The surface that this minibinder covered on its target, a bacterial zinc- or iron-chelating domain-containing protein, centred on an exposed, largely hydrophobic β-strand. Around the strand lay the end of a helix, a proline-rich stretch near the C-terminus and a polar loop bearing arginines.

Target sequence: MEGYRETDMCVRCGGKCCQLQPGHCLPSEFGSEEAVMDALNSGRYGVILLLDSDIRARVLRPHYKKRDQRVGCIFHQANGCELPWEDRPYGCRMLRPRERDGEHCKPEGISISEAARMWERSGYLPPMPYLGFE

Starting binder, 85 residues: NEVEDALTFLLQLFAKLPSAPSVRIDVLADGETFALIIDRTKGTITAIDEKGESVTAPLKDVKEPFKDHEALRAVARFVRERLRR

Structure prediction before any mutation:
Amino acid sequence: MEGYRETDMCVRCGGKCCQLQPGHCLPSEFGSEEAVMDALNSGRYGVILLLDSDIRARVLRPHYKKRDQRVGCIFHQANGCELPWEDRPYGCRMLRPRERDGEHCKPEGISISEAARMWERSGYLPPMPYLGFE
Amino acid sequence: NEVEDALTFLLQLFAKLPSAPSVRIDVLADGETFALIIDRTKGTITAIDEKGESVTAPLKDVKEPFKDHEALRAVARFVRERLRR
Repeated sequence: MEGYRETDMCVRCGGKCCQLQPGHCLPSEFGSEEAVMDALNSGRYGVILLLDSDIRARVLRPHYKKRDQRVGCIFHQANGCELPWEDRPYGCRMLRPRERDGEHCKPEGISISEAARMWERSGYLPPMPYLGFE
Repeated sequence: NEVEDALTFLLQLFAKLPSAPSVRIDVLADGETFALIIDRTKGTITAIDEKGESVTAPLKDVKEPFKDHEALRAVARFVRERLRR
């Protein structure tokens, strides 16, 4: 499975990347609409909605640690991630660990925009019909 | 418009997730961000702006949030006012 294993620095820092924000998921991590709906029904995953002039796209990722804020990942525990490595979101597995204090871990691999296109092609999320409520 | 699209998606997602205690979406729109949350347990809908300020409106019937136009307009107004810089 593609991605970076935790280093000794990751263990010592206690998962500071998990304290910032959750990584994005790919549709292949769930494999079906049913698995996606189960994850969303658990209350531990949410959706990022990407909107611009030409694009309506969605990406699944774990919820933030605190629902009122955009900080932390719901799976963050005192000693790191609650999930086994193979169950972690793609964006978390593809975060290259920093080598020295003062550096930042570097996201690599498929971008959130690329992931959104994969989600659209998968058909695992509900369609977006417009509703007139104003 | 982005706020109406986001609310529409939130409501449709919420309708498909009857076991979820709450449903949250985070919206990235033209370099700006906001969040929308329906809390089934509290019976509320919340909007959160980029700076973390929020408005929360009660839902008269959390089973049919589409019908609560007052609550939906309140959160939509909050977001629209923050998106106009």

Every structure and binding outcome described here was computed rather than measured.

In the starting model, the binder's first strand paired with the target's strand, Asp26 and Leu28 making backbone hydrogen bonds along target Val47, Leu49 and Leu51. The binder's first helix set Phe9 among target Val47, Leu49, Arg58 and Met128, and the following loop laid Leu17 against the target's helix. Binder Arg24, Ile37 and Ile48 met the polar loop. This design was the first lead, and each round mutated whichever design was then the current lead.

Round 1 combined Asp30Val, Ile48Asp and Glu50Gln, and gave a poorer predicted binder. In the binder's third strand, Ile48 had rested against target Asp68 and made a backbone hydrogen bond to target Arg70. Asp48 kept no steady contact, perhaps because the two aspartates repelled each other. In the binder's loops, Val30 gained a backbone hydrogen bond to target Asp52 and Gln50 settled against Arg70, but Ser19 and Ala20 lost their hydrogen bonds to target Asn41. No one mutation could be blamed, and all were dropped.

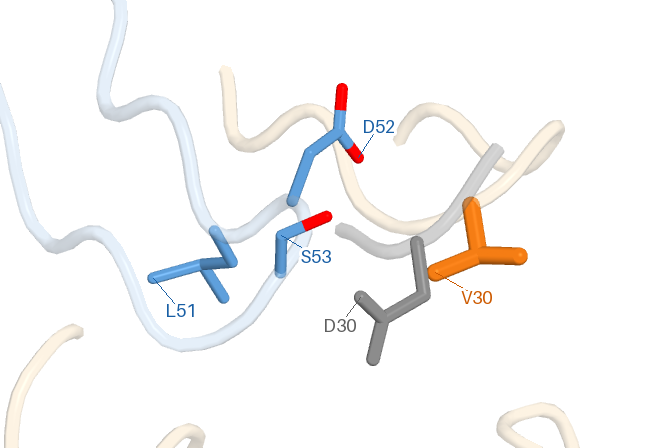
Asp30Val near target Leu51, Asp52 and Ser53, with the old side chain in gray, the new one in orange and the target's residues in blue. Dashes in these pictures mark polar contacts in a single prediction; the description keeps to bonds found in a majority of the models.

Round 2 introduced Thr8Ser, Phe9Tyr and Thr33Pro, which together were predicted to be beneficial. Tyr9 kept the contacts of the phenylalanine, added target Pro126, Pro127 and Pro129, and hydrogen-bonded to the backbone of Pro126. Tyrosine plausibly suited this site because proline rings offer nonpolar surface while their carbonyls can accept a bond from a hydroxyl. Next to it, Ser8 exchanged target Leu131 for Gly132 and bonded to the backbone of target Phe133, while Pro33 in the second strand leaned on target Arg70. The individual contributions were not separated, and all three mutations passed into the current lead.

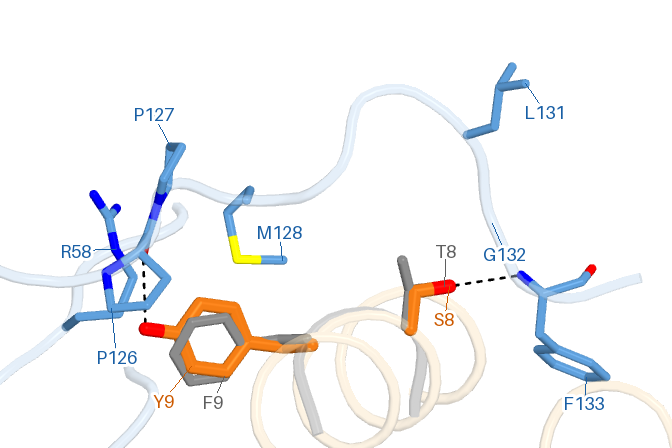
Phe9Tyr and Thr8Ser with target Arg58, Pro126 to Met128 and Leu131 to Phe133.

In round 3, Glu4Leu, Lys16His and Ile37Lys made the modelled interaction much weaker. In the binder's first helix, Glu4 had contacted target Phe133 and Lys16 target Met37 and Pro126, while Ile37 in the second strand had lain against target Arg67. The variant could not be placed reliably on the target, so there were no new contacts to read. Repulsion between Lys37 and Arg67 was one possible cause. The set was discarded.

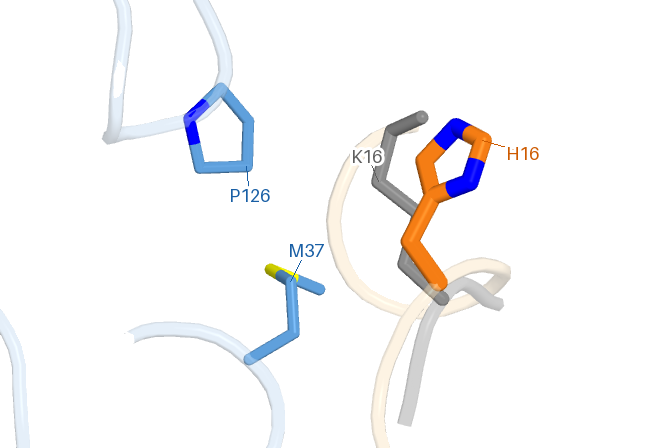
Lys16His beside target Met37 and Pro126, with the variant overlaid on the earlier design's pose.

Round 4 tested Ala20Arg alone, and the result was expected to be a stronger binder. From the loop after the binder's first helix, alanine had reached only target Asn41, whereas arginine also reached Gly43. The longer side chain may have covered the end of the target's helix more fully, and a positive charge is generally well suited to a helix C-terminus. The gain came although binder Leu7, Leu13 and Lys16 lost their respective contacts with target Phe133, Pro126 and Met37. Arg20 was carried forward in the current lead.

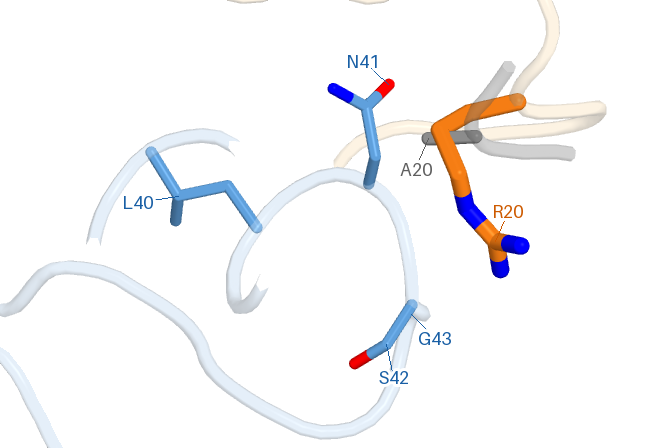
Ala20Arg with target Leu40, Asn41, Ser42 and Gly43.

Ser8Met, in round 5, was predicted to be neutral and was not kept. By this stage Ser8 in the first helix only grazed target Pro129, and methionine merely brushed Pro129 and Leu131. The extra hydrophobic length apparently found little to bury itself against.

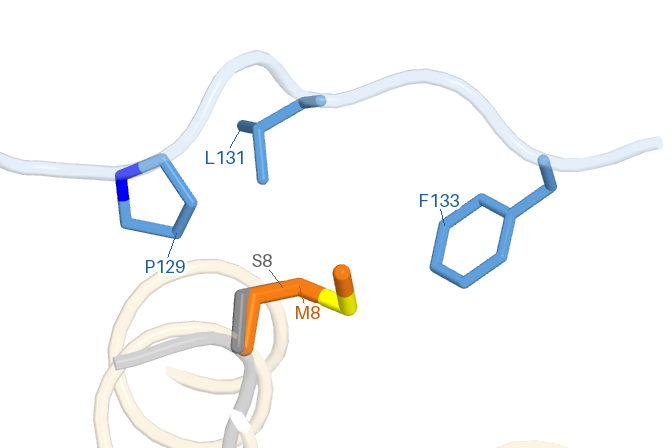
Ser8Met near target Pro129, Leu131 and Phe133.

Round 6 brought Tyr9Gln, Ile25Met and Val27Thr, a combination predicted to destabilize the complex greatly. The binder sat differently on the target, and Gln9 touched target Ile55 in place of the whole site that tyrosine had filled. In the first strand, Met25 retained the contact with target Leu49, while Thr27 kept Leu49 but lost Leu51. Removal of the aromatic ring was a likely contributor, though the strand mutations may have shared the cost. The current lead stood.

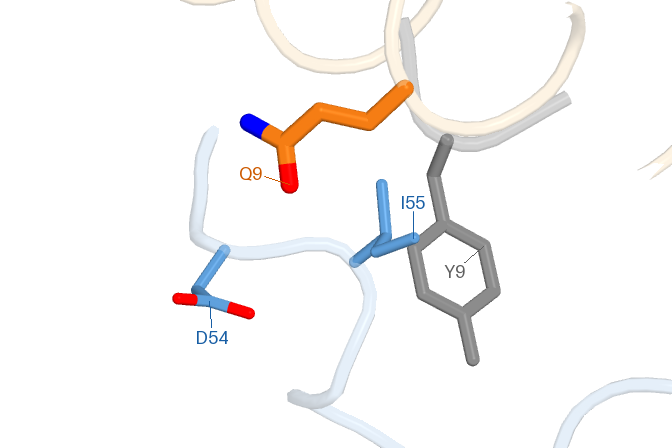
Tyr9Gln with target Asp54 and Ile55, the earlier binder overlaid on the variant's pose.

With Ile37Phe in round 7, the design became a far poorer predicted binder and was set aside. Isoleucine had lain against target Arg67, and with phenylalanine no dependable binding arrangement emerged. Aromatic rings can stack on arginine, so the result may have reflected limited room, or the loss of a β-branched residue that supported the binder's strand. Either reading would also fit the lysine tried in round 3.

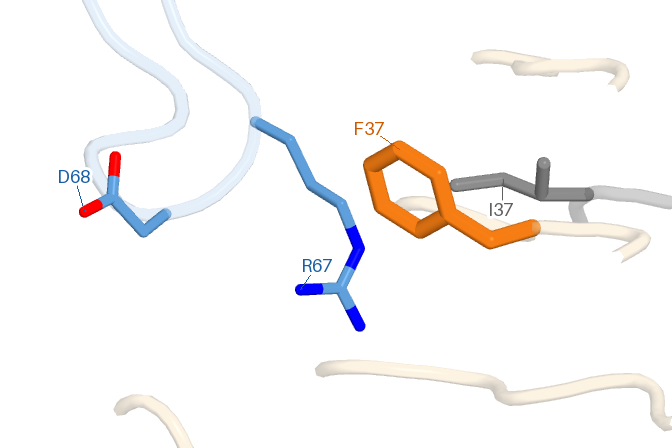
Ile37Phe beside target Arg67 and Asp68.

Round 8 tried Leu28Trp, and the modelled interaction stayed about the same. Like leucine, tryptophan in the first strand touched target Leu50 and made backbone hydrogen bonds with target Leu49 and Leu51. This position seemed to work mainly through its main chain, which a larger ring would do little to help. Leucine was retained.

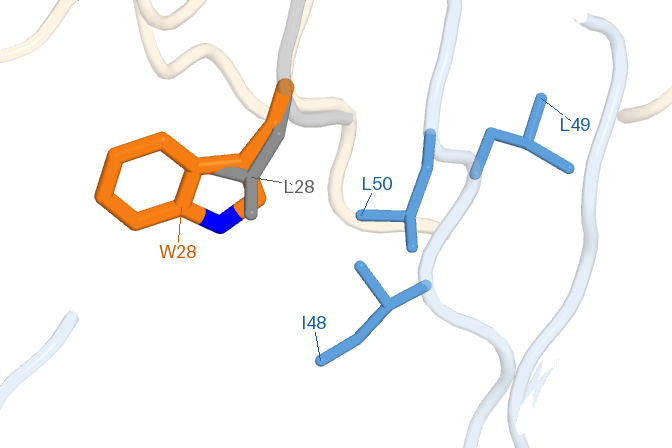
Leu28Trp along target Ile48, Leu49 and Leu50.

Ser19Ala followed in round 9, with no appreciable effect on predicted binding. The loop serine had only a glancing contact with target Asn41, and alanine had no steady one, while binder Leu7 regained target Phe133. The hydroxyl appeared dispensable, but the mutation was not adopted.

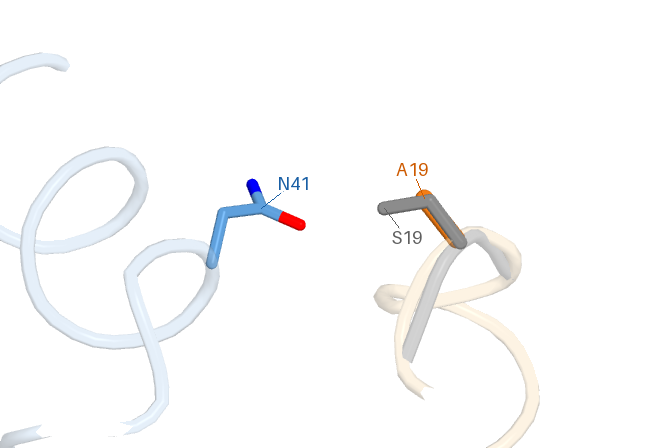
Ser19Ala near target Asn41.

In round 10, Asp49Ile was predicted to be neutral. Both residues, in the binder's third strand, merely skimmed target Arg70. Binder Arg24 lost its contact with target Tyr64, and Glu50 its backbone hydrogen bond to Arg70, without evident cost. The aspartate's charge thus seemed to add little despite the nearby arginine. The current lead was unchanged.

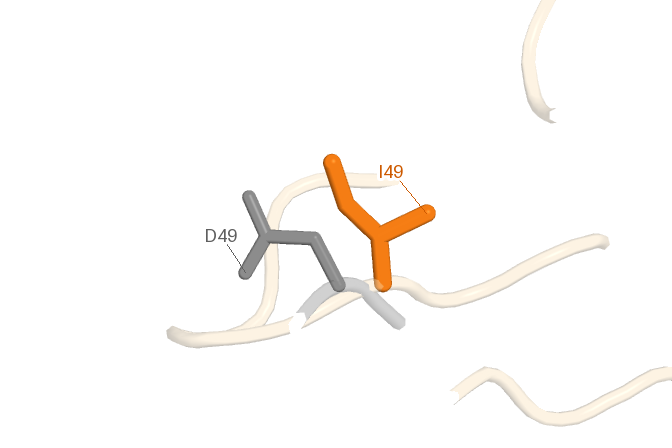
Asp49Ile, with no target residue close enough to be drawn.

Round 11 joined Arg20Leu, Val27Gln and Leu72Ile in a variant expected to be a much weaker binder. Leu20 gave up the arginine's contacts with target Asn41 and Gly43 for a faint one with Leu40, and Ile72 in the second helix lost a marginal contact with target Phe133. Gln27 scarcely reached target Leu49 and Leu51, where valine had fitted closely, and neighbouring Leu28 lost both target Leu50 and its backbone bond to Leu51. A polar side chain facing these leucines may have loosened the strand pairing, but its effect was not isolated. None of the mutations was kept.

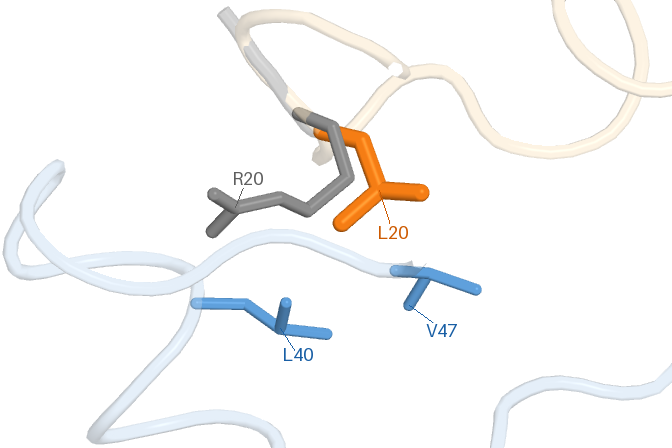
Arg20Leu with target Leu40 and Val47, the earlier binder overlaid on the variant's pose.

Leu17Val, the sole mutation of round 12, was predicted to be strongly deleterious. The loop leucine had nestled against Leu40 and Asn41 on the target's helix, and the valine variant yielded no trustworthy placement. Valine is also hydrophobic, but it is shorter and branches nearer the backbone, which suggested that reach and shape mattered here. Leucine stayed.

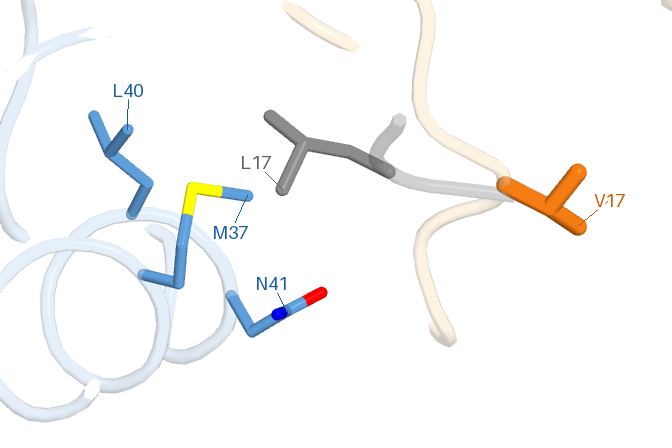
Leu17Val beside target Met37, Leu40 and Asn41, with the variant overlaid on the earlier design's pose.

Round 13 made Leu17Glu at the same position, and the modelled interaction weakened sharply. Glutamate held no steady contact with the target. The losses also spread, as binder Tyr9 parted from target Pro129, Arg24 from target His63 and Glu50 from target Arg70. Glutamate has the length that valine lacks, but its charge is costly to bury, so the site probably needed both reach and a nonpolar tip. The variant was dropped.

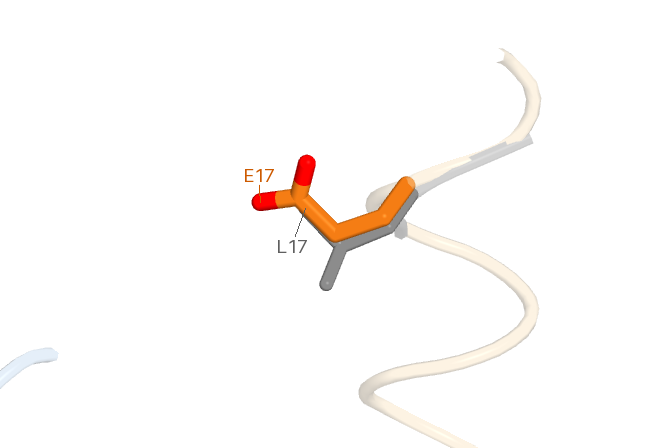
Leu17Glu, with the earlier binder overlaid on the variant's pose and no target residue near enough to be drawn.

Asp49Phe, in round 14, gave neither a better nor a poorer predicted binder and was not carried forward. Phenylalanine lacked even the aspartate's light touch on target Arg70, and binder Arg24 and Glu50 lost the same contacts as in round 10. With acidic, branched and aromatic residues faring alike, this position appeared peripheral to the interface.

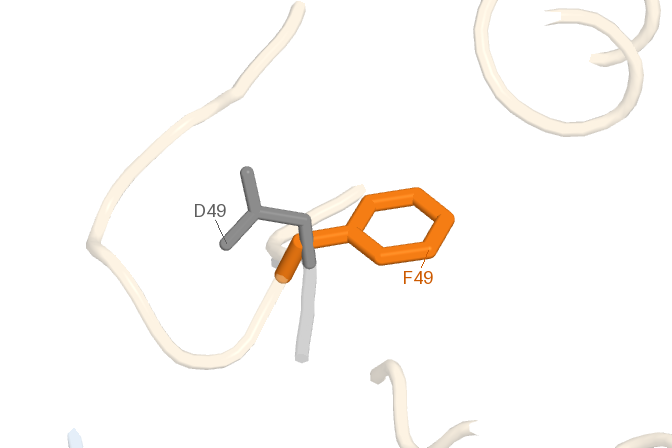
Asp49Phe, with no target residue within drawing distance.

Round 15 examined His69Leu, which left predicted binding essentially unchanged. Neither residue at this position in the binder's second helix made steady contact with the target, which probably explained the indifference. Histidine remained in the current lead.

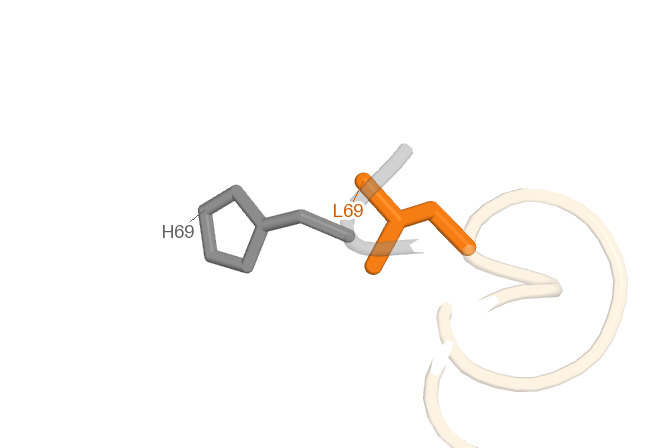
His69Leu, with the earlier binder overlaid on the variant's pose and no target residue close enough to show.

In round 16, Tyr9Pro was predicted to destabilize the complex severely. Of the tyrosine's partners, proline kept only target Met128 and Pro129. Along the same helix, Asp5 lost its salt bridge to target Arg56 and Gln12 its hydrogen bond to target Pro127, while Val3, Ala6 and Leu10 picked up target Leu51, Arg56 and Arg58, respectively. Proline is small and lacks the amide hydrogen that a helix uses, so it probably both underfilled the site and disturbed the helix. It was rejected.

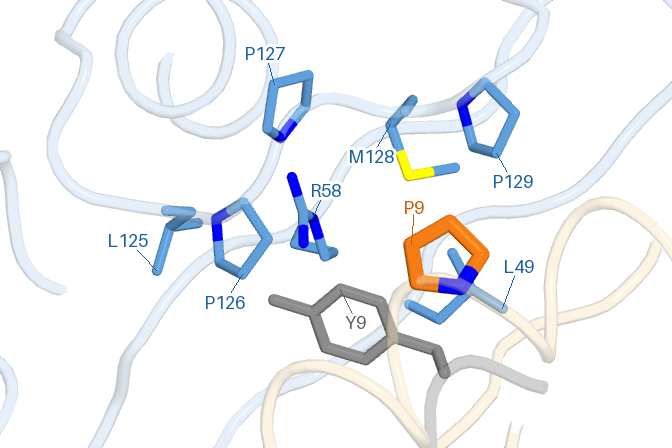
Tyr9Pro with target Leu49, Arg58 and Leu125 to Pro129.

Round 17 grouped Glu4Gln, Leu17Glu and Phe34Arg, producing a far poorer predicted binder that was not kept. Glu4 had contacted target Phe133 and Leu17 target Leu40 and Asn41, while Phe34 in the second strand had no steady partner on the target. The variant had no reliable docked position from which to judge contacts. Leu17Glu alone had already caused a large predicted loss, so nothing could be concluded about its companions.

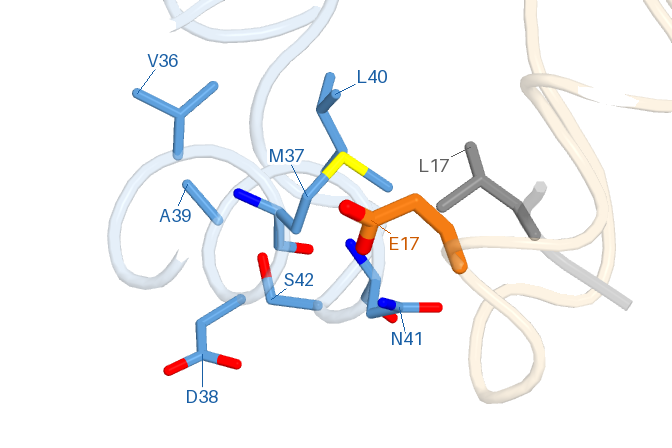
Leu17Glu beside target Val36 to Ser42, with the variant overlaid on the earlier design's pose.

Tyr9Asp, in round 18, was predicted to be highly deleterious and was discarded. Tyrosine had bridged the target's strand and proline-rich stretch, whereas aspartate left the binder's placement uncertain. A short, charged side chain presumably could neither span that mostly nonpolar site nor tolerate burial there, even with target Arg58 nearby. This agreed with the glutamine and proline variants in pointing to a need for an aromatic ring.

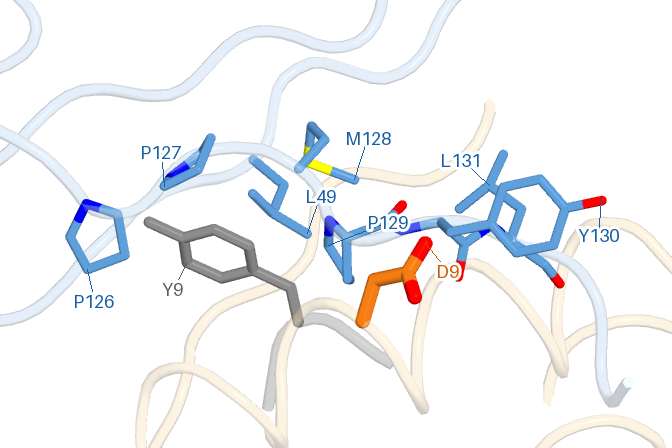
Tyr9Asp with target Leu49 and Pro126 to Leu131, the variant overlaid on the earlier design's pose.

The best design overall was the lead from round 4, carrying Thr8Ser, Phe9Tyr, Ala20Arg and Thr33Pro. It was a far better predicted binder than the starting design, and its interface was modelled with confidence.

Final sequence: NEVEDALSYLLQLFAKLPSRPSVRIDVLADGEPFALIIDRTKGTITAIDEKGESVTAPLKDVKEPFKDHEALRAVARFVRERLRR

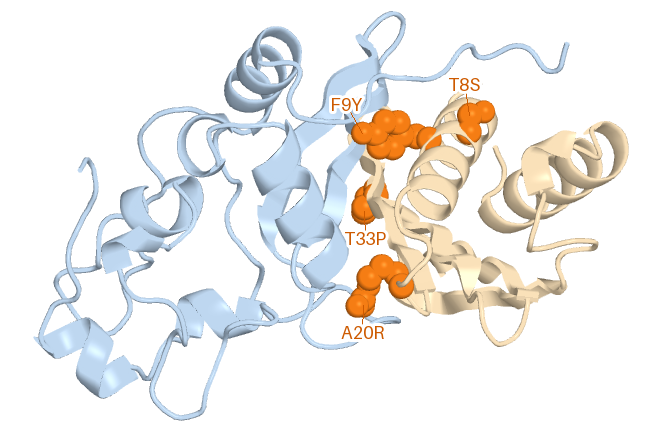
The whole final complex, with the target in pale blue, the binder in pale orange and the side chains that differ from the start as orange spheres.

The predictions favored a binder that paired its backbone with target Val47 to Leu51 and placed well-fitted side chains around that strand. Binder position 9 needed an aromatic ring between the target's strand and prolines, with tyrosine also offering a hydrogen bond to target Pro126. Position 17 called for leucine against target Leu40 and Asn41, position 37 for isoleucine against target Arg67, and position 20 did better with arginine than alanine beside target Asn41 and Gly43. A nonpolar residue such as valine also seemed preferable at position 27, although that evidence came only from combined mutations. Salt bridges from binder Asp5, Asp26 and Asp39 to target Arg56, Arg61 and Arg67, respectively, accompanied these contacts but were never tested directly.

The single substitutions tried at binder positions 8, 19, 28, 49 and 69 made little predicted difference. The models argued against proline or small polar and charged residues at position 9, a shorter or charged side chain at 17 and a bulky ring at 37. With less certainty, they also disfavored polar residues at 27 and like charges facing target Arg67 or Asp68.